# Designing a minibinder against FliS

The target is the flagellar biosynthesis protein FliS, from unclassified Rickettsiales.

Target sequence: MNFNKAKKEYQKTEISSNATKSAMELVEIMAKELNKSMGIVVNCLRNKEISKKRSKHFSRALMIIYTLQTTLDFDKGEDLAVKLFQFYEFCRKQLIKGVTQNIPDCVSKAIDTINQVFNDEKSKDGKPQEV

Starting binder: DKEELIMVAKILDEDYDEDDDVDELIDIVKMKNKLIASLGEKSVKYAIKILKERIKFLKENGLDKGPKLAKFIKAFEKSLKFAEDKLKKIKKKK

Predicted structure:
Amino acid sequence: MNFNKAKKEYQKTEISSNATKSAMELVEIMAKELNKSMGIVVNCLRNKEISKKRSKHFSRALMIIYTLQTTLDFDKGEDLAVKLFQFYEFCRKQLIKGVTQNIPDCVSKAIDTINQVFNDEKSKDGKPQEV
Amino acid sequence: DKEELIMVAKILDEDYDEDDDVDELIDIVKMKNKLIASLGEKSVKYAIKILKERIKFLKENGLDKGPKLAKFIKAFEKSLKFAEDKLKKIKKKK
């Protein structure tokens, strides 16, 4: 039996198990992936790098933002869903402005804000964070 | 705003690589469909509205002809179909 094949089957099982997790956990995974792509865009902008790497991660970031906006739960989330929609709209506008006008600080601001929204939630359960 | 979105579309298509992004787009679409499956009627209707608006904007401005944006629109259309089917199932239930 091929050991690499068995390893891939185990990883697929983990992905399937993660797929049954709560919608909030999936949103957190997508938010981390969004920050990863936006961070790469920031580096490309600051290095004045016009490349397929910038275009790839710009498009990936936009796709993730659209996914987050179109999967909000207004039925259960009510006011939180409205605030998250407005927040994702802010992230989208900062990302677009930063790339089209070459202002990497716009994208960095969106990254920092995402970290505040999602990392504060994790730190609340684990250990207190300094105010 | 409209002019900025047209510039976004041009940037996305300028450095297109045929093999680029395909697997990652598929993974994002799968994750999106799982999230949509957990939504109630109000949320699914809103998702349909947003997806339709995005697809309409790209097509009306001729931005659906670029190689990368055509793949994005195809992914959006898949998500729209999934959301419309979800809405039909909710309405059949009552």

Every structure and binding effect described here is a computed prediction, however plausible, and none has been measured.

Step 1. With the starting design as the baseline, aspartate in place of the binder's Glu24 keeps predicted affinity about level. This helix 2 position forms a salt bridge with the target's Arg60. The shorter aspartate gives up some packing but keeps the bridge, so the charge seems to matter more than the length. The baseline stays.

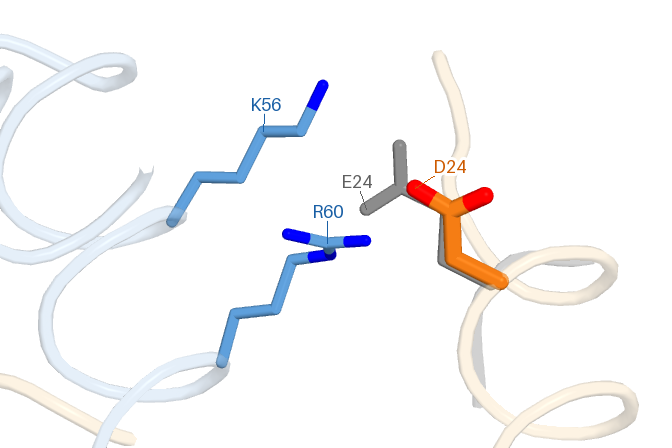
Aspartate in place of Glu24 near the target's Lys56 and Arg60, with the old side chain gray, the new one orange and target residues blue. These views use one predicted model apiece and draw its polar contacts as dashes; the discussion ignores those that don't recur across predictions.

Step 2. Methionine in place of Lys68, on binder helix 4, gets a favorable prediction for binding. Lysine only grazes the target's Ser55, and methionine only grazes its Ser59, so the contacts do little to explain the gain. Met68 joins the baseline.

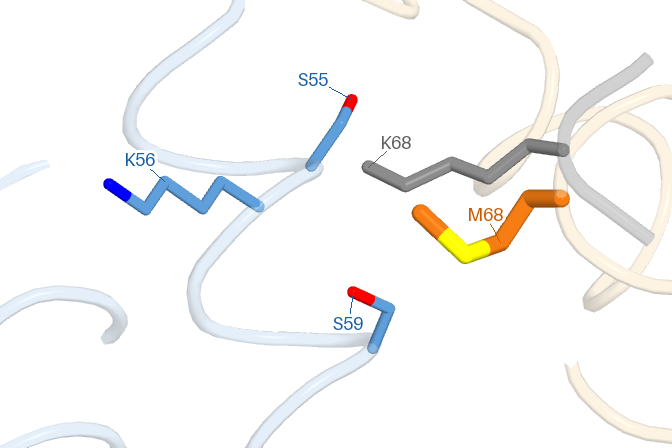
Methionine in place of Lys68, with the target's Ser55, Lys56 and Ser59.

Step 3. Once valine in place of Asp15 and serine in place of Ala47 are introduced, the binder is predicted to be weaker. In the loop after helix 1, Asp15 rests against the target's Ser51 and Lys52, while valine touches only Lys52. On helix 3, serine turns a faint contact with the target's Thr70 into a backbone hydrogen bond. Losing an acid near a lysine may outweigh that bond, but either substitution could be responsible, and neither is kept.

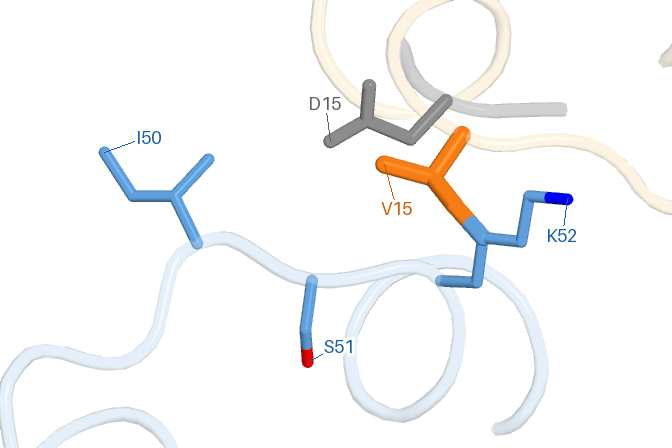
Valine in place of Asp15, with the target's Ile50, Ser51 and Lys52.

Step 4. Glycine in place of Ser43, on binder helix 3, leaves computed affinity near baseline. The serine side chain hydrogen-bonds to the target's loop at Phe74 and Asp75. Glycine retains only the bond from its own backbone to Asp75, which suggests the hydroxyl adds little overall. Ser43 stays.

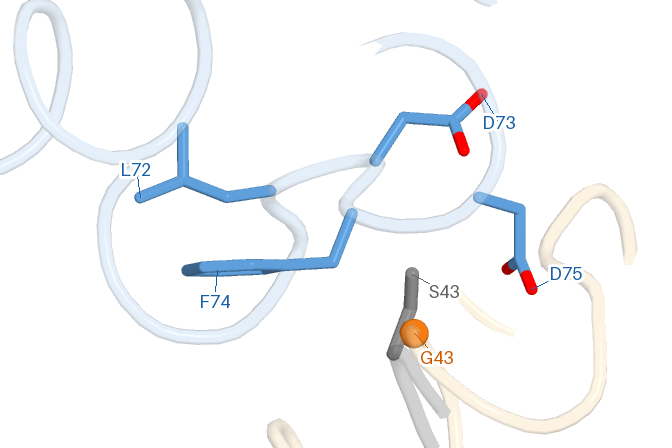
Glycine in place of Ser43, beside the target's Leu72, Asp73, Phe74 and Asp75.

Step 5. For glutamate in place of Asp15 together with leucine in place of Arg54, the predicted effect on binding is unfavorable. The longer acid shifts from the target's Ser51 and Lys52 to its Ile50 and Ser55. On helix 3, leucine still leans on the target's Tyr66 but cannot make arginine's hydrogen bond to Gln69. This step cannot separate the two effects, and the pair is dropped.

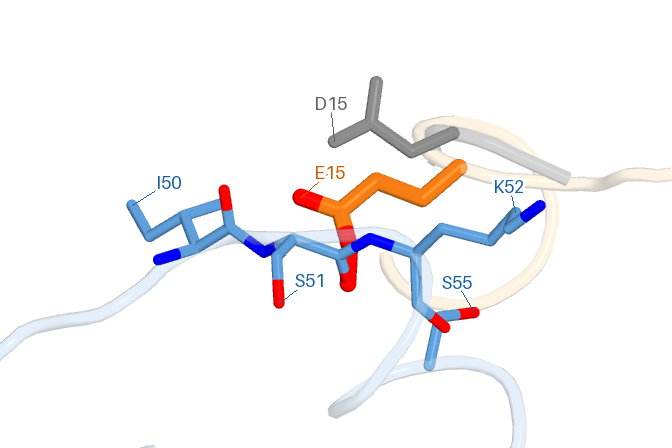
Glutamate in place of Asp15, with the target's Ile50, Ser51, Lys52 and Ser55.

Step 6. With leucine in place of Arg54 as the only substitution, the modelled binder is weaker. Again the packing against the target's Tyr66 survives and the bond to Gln69 disappears. Arginine probably suits this spot because it offers both a long stem for the ring and a polar tip for the amide. Its loss could account for step 5 as well, so Arg54 remains.

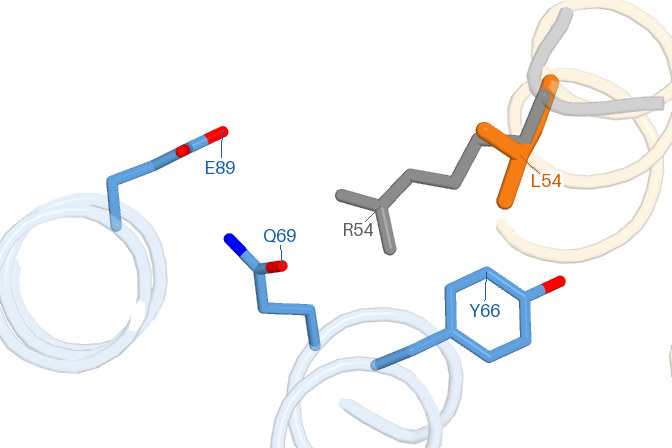
Leucine in place of Arg54, with the target's Tyr66, Gln69 and Glu89.

Step 7. Against the baseline, methionine in place of Lys32 raises predicted affinity by a large margin. Both side chains lie on the target's Thr67, and elsewhere the binder's Ala47 settles against Thr70 while its Leu35 leaves Met30. These shifts hardly explain so large a gain. A plausible reason is that methionine fills this helix 2 position without the cost of partly burying a charge. Met32 is carried forward.

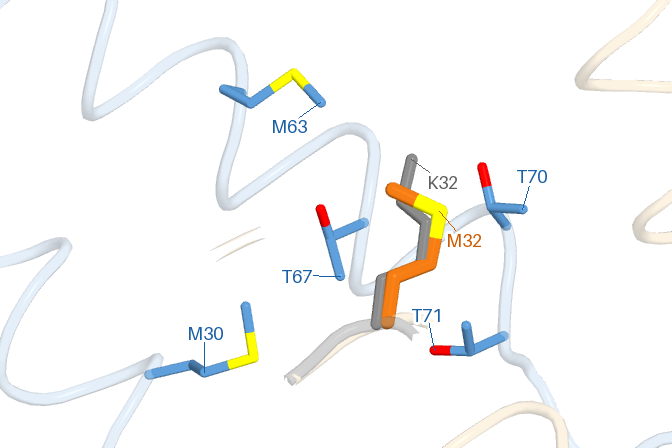
Methionine in place of Lys32, with the target's Met30, Met63, Thr67, Thr70 and Thr71.

Step 8. Tyrosine in place of the binder's Asp17 is computed to be neutral for binding. This loop aspartate touches the target's Lys52, whereas tyrosine finds no lasting partner. The binder's Tyr16 takes over at Lys52 and its Asp21 pairs with Lys56, perhaps offsetting some packing lost along helix 1. The baseline is unchanged.

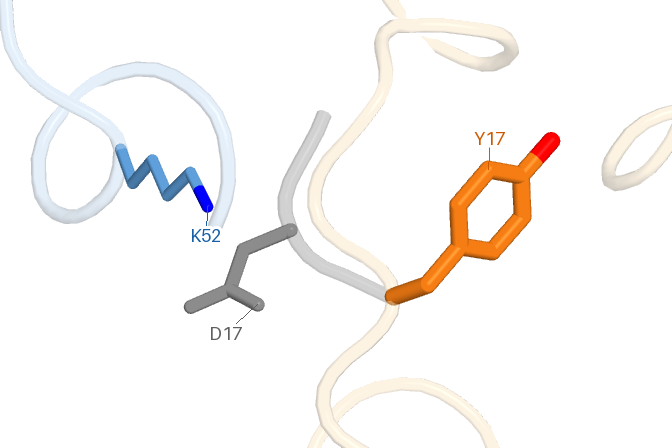
Tyrosine in place of Asp17, with the target's Lys52.

Step 9. Once histidine in place of Asp15 and aspartate in place of Glu24 go in, the binder is expected to bind more tightly. Histidine keeps contact with the target's Ser51 and Lys52 and trades Ile50 for Ser55, where its ring both packs and hydrogen-bonds. Asp24 preserves the salt bridge to the target's Arg60. Its neutral result in step 1 hints that histidine is the useful change, though histidine is never tested alone. Both enter the baseline.

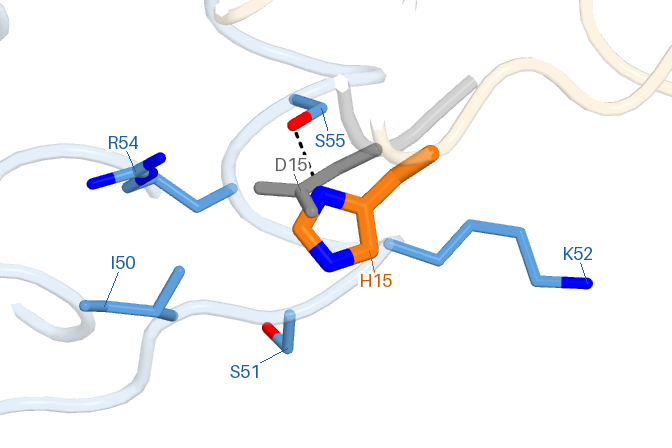
Histidine in place of Asp15, with the target's Ile50, Ser51, Lys52, Arg54 and Ser55.

Step 10. Isoleucine in place of Val8, combined with arginine in place of Ile28, lowers predicted affinity relative to the baseline. On helix 1, Ile8 meets the same target residues as valine, Phe58 and Ile96. On helix 2, Arg28 still touches the target's Met63 and gains a salt bridge to Glu33, but brings its positive charge close to Arg60. Repulsion there or crowding at position 8 could be the cause. Neither is retained.

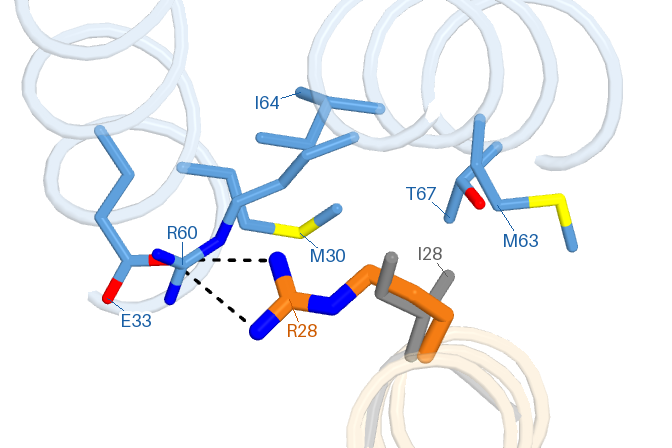
Arginine in place of Ile28, with target residues including Glu33, Arg60 and Met63.

Step 11. For glycine in place of Glu4 plus alanine in place of Leu51, the prediction is strongly unfavorable. Glu4 on helix 1 lies against the target's Ile96, and Leu51 on helix 3 against its Thr70. Neither small replacement holds a contact, and the binder's Arg54 also loses a hydrogen bond to the backbone of the target's Tyr66. Trimming side chains on two helices probably loosens the fit, although the share of each is unknown. Both are discarded.

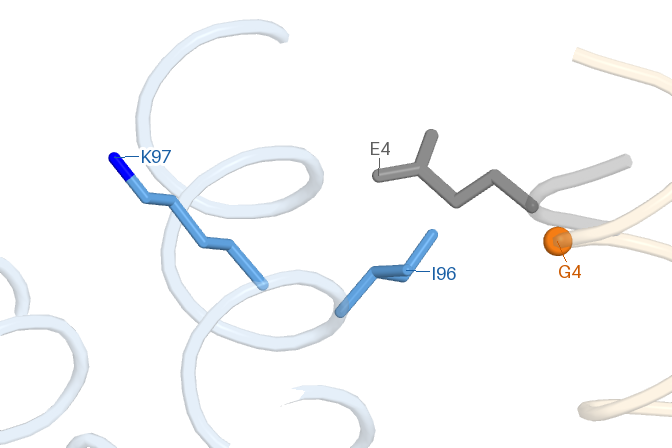
Glycine in place of Glu4, with the target's Ile96 and Lys97.

Step 12. With glutamate in place of Phe76, the binder becomes weaker in the model. From helix 4, phenylalanine covers the target's Met63 and Tyr66. Glutamate still touches Tyr66 and hydrogen-bonds to it, but lets go of Met63, while the binder's Ile11 loses contacts farther off. A charged group seems a poor exchange for a ring on this greasy patch, and Phe76 stays.

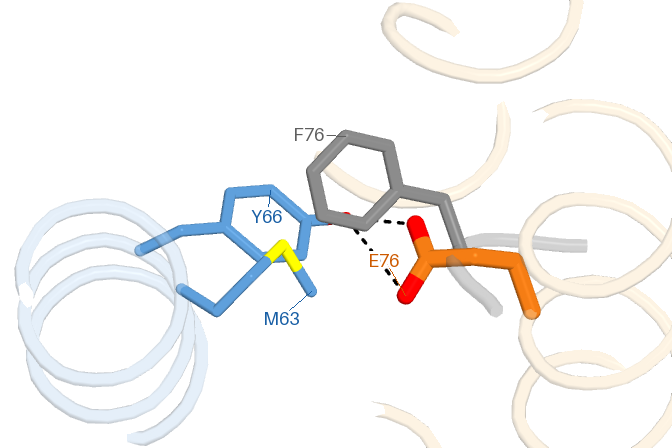
Glutamate in place of Phe76, with the target's Met63 and Tyr66.

Step 13. Valine in place of Ile11, along with glutamate in place of Lys74, lifts computed affinity above the baseline. On helix 1, valine keeps the target's Phe58 and Val99 but gives up Thr100 and a backbone hydrogen bond to Ser55. Binder position 74, on helix 4, has no stable target contact either way. Elsewhere, the binder's Asp21 gains a salt bridge to the target's Lys52. A more negative binder may suit this lysine- and arginine-rich face, but the cause is not isolated. Both substitutions are carried forward.

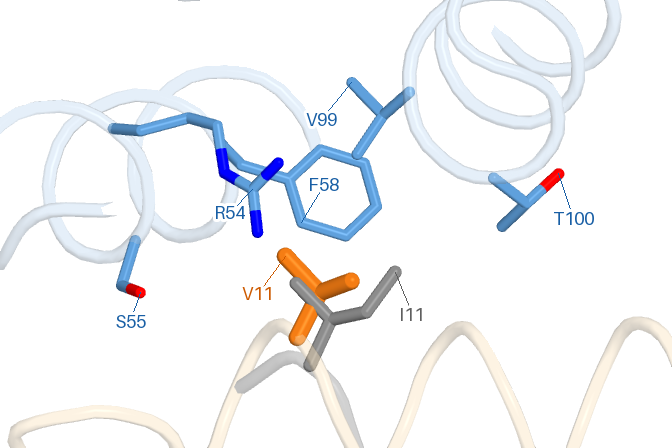
Valine in place of Ile11, with target residues including Ser55, Phe58, Val99 and Thr100.

Step 14. Isoleucine in place of Val11 with glutamate in place of Asp20 earns a neutral prediction. Isoleucine recovers the contacts with the target's Thr100 and Ser55. On helix 2, Glu20 keeps the salt bridge to the target's Lys56 but no longer packs against it. The changes may each be minor or may cancel, and the baseline holds.

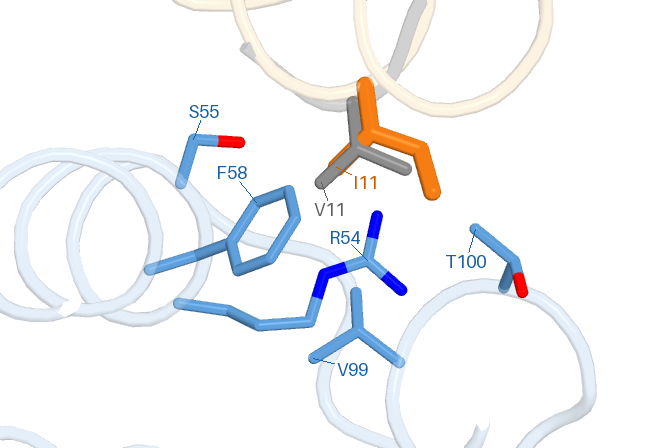
Isoleucine in place of Val11, with the target's Arg54, Ser55, Phe58, Val99 and Thr100.

Step 15. Once isoleucine in place of Val11 is paired with glutamine in place of Lys34, the binder is predicted to be neither tighter nor weaker. Isoleucine again reaches the target's Thr100, and on helix 2 glutamine sits against the target's Leu26, which lysine only brushes. Together with step 14, this suggests that position 11 accepts either branched side chain. Neither substitution is adopted.

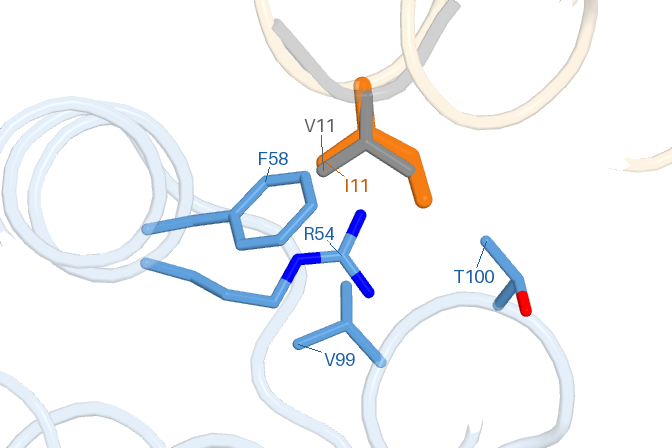
Isoleucine in place of Val11, with the target's Arg54, Phe58, Val99 and Thr100.

Step 16. Isoleucine in place of Leu25 and tryptophan in place of Met32, both on helix 2, reduce predicted affinity from the baseline. Ile25 nearly loses the target's Met63, which leucine packs against. Tryptophan spreads from the target's Thr67 to Tyr66 and Thr71 and hydrogen-bonds to Thr70, while the binder's Leu51 loses its contact with Thr70. The bulky ring may displace its neighbors, or the thinner cover on Met63 may be costly. The pair is set aside.

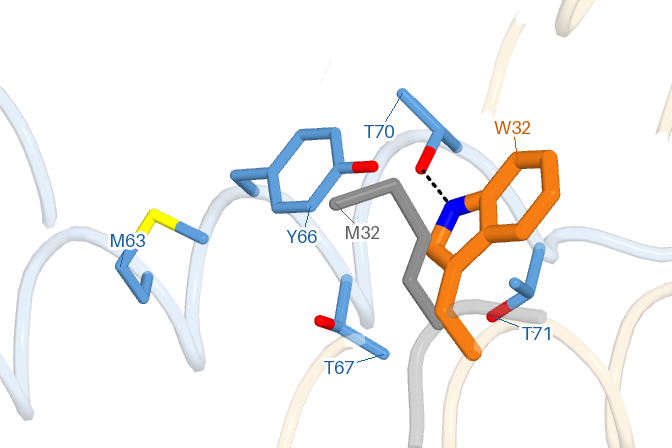
Tryptophan in place of Met32, with the target's Met63, Tyr66, Thr67, Thr70 and Thr71.

The best design is the one from step 13, predicted to bind far better than the start, with a confidently modelled interface. It carries Val11, His15, Asp24, Met32, Met68 and Glu74.

Final binder: DKEELIMVAKVLDEHYDEDDDVDDLIDIVKMMNKLIASLGEKSVKYAIKILKERIKFLKENGLDKGPMLAKFIEAFEKSLKFAEDKLKKIKKKK

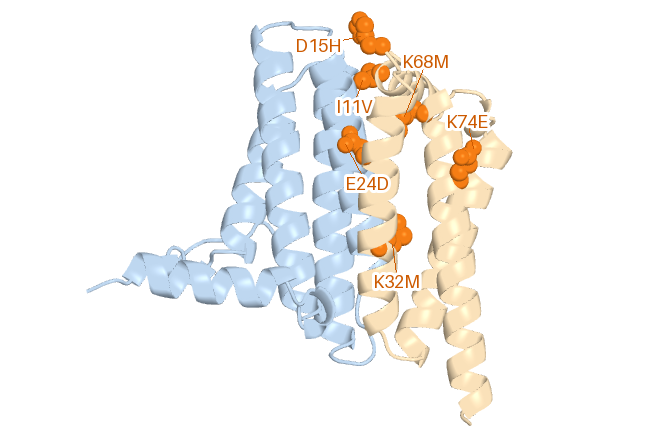
The final complex, with the target pale blue, the binder pale orange and side chains that differ from the start as orange spheres.

The predictions favor a nonpolar center over the target's Met63, Tyr66, Thr67 and Thr70, supplied by the binder's Leu25, Ile28, Met32, Leu51, Phe72 and Phe76. Flexible, uncharged methionine at position 32 brings the largest predicted gain, and methionine is also preferred to lysine at 68. On helix 1, the binder's Val8, Leu12 and either valine or isoleucine at 11 cover the target's Phe58.

Around that center, the favored designs place acids at binder positions 20, 21 and 24, facing the target's Lys56, Lys52 and Arg60. They have histidine at 15 beside the target's Ser51 and Lys52, and keep arginine at 54 to reach its Tyr66 and Gln69. The binder's Ser43 bonds to the target's loop at Asp75, though glycine is tolerated there.

The predictions argue against a charge at binder position 32 or 76 and against leucine at 54. On the weaker evidence of paired substitutions, they also discourage arginine at 28, tryptophan at 32, and shrinking positions 4 and 51 together. Several variants that add a hydrogen bond or salt bridge still fare worse, so a new polar contact appears to be worth little if it disturbs the packing around it.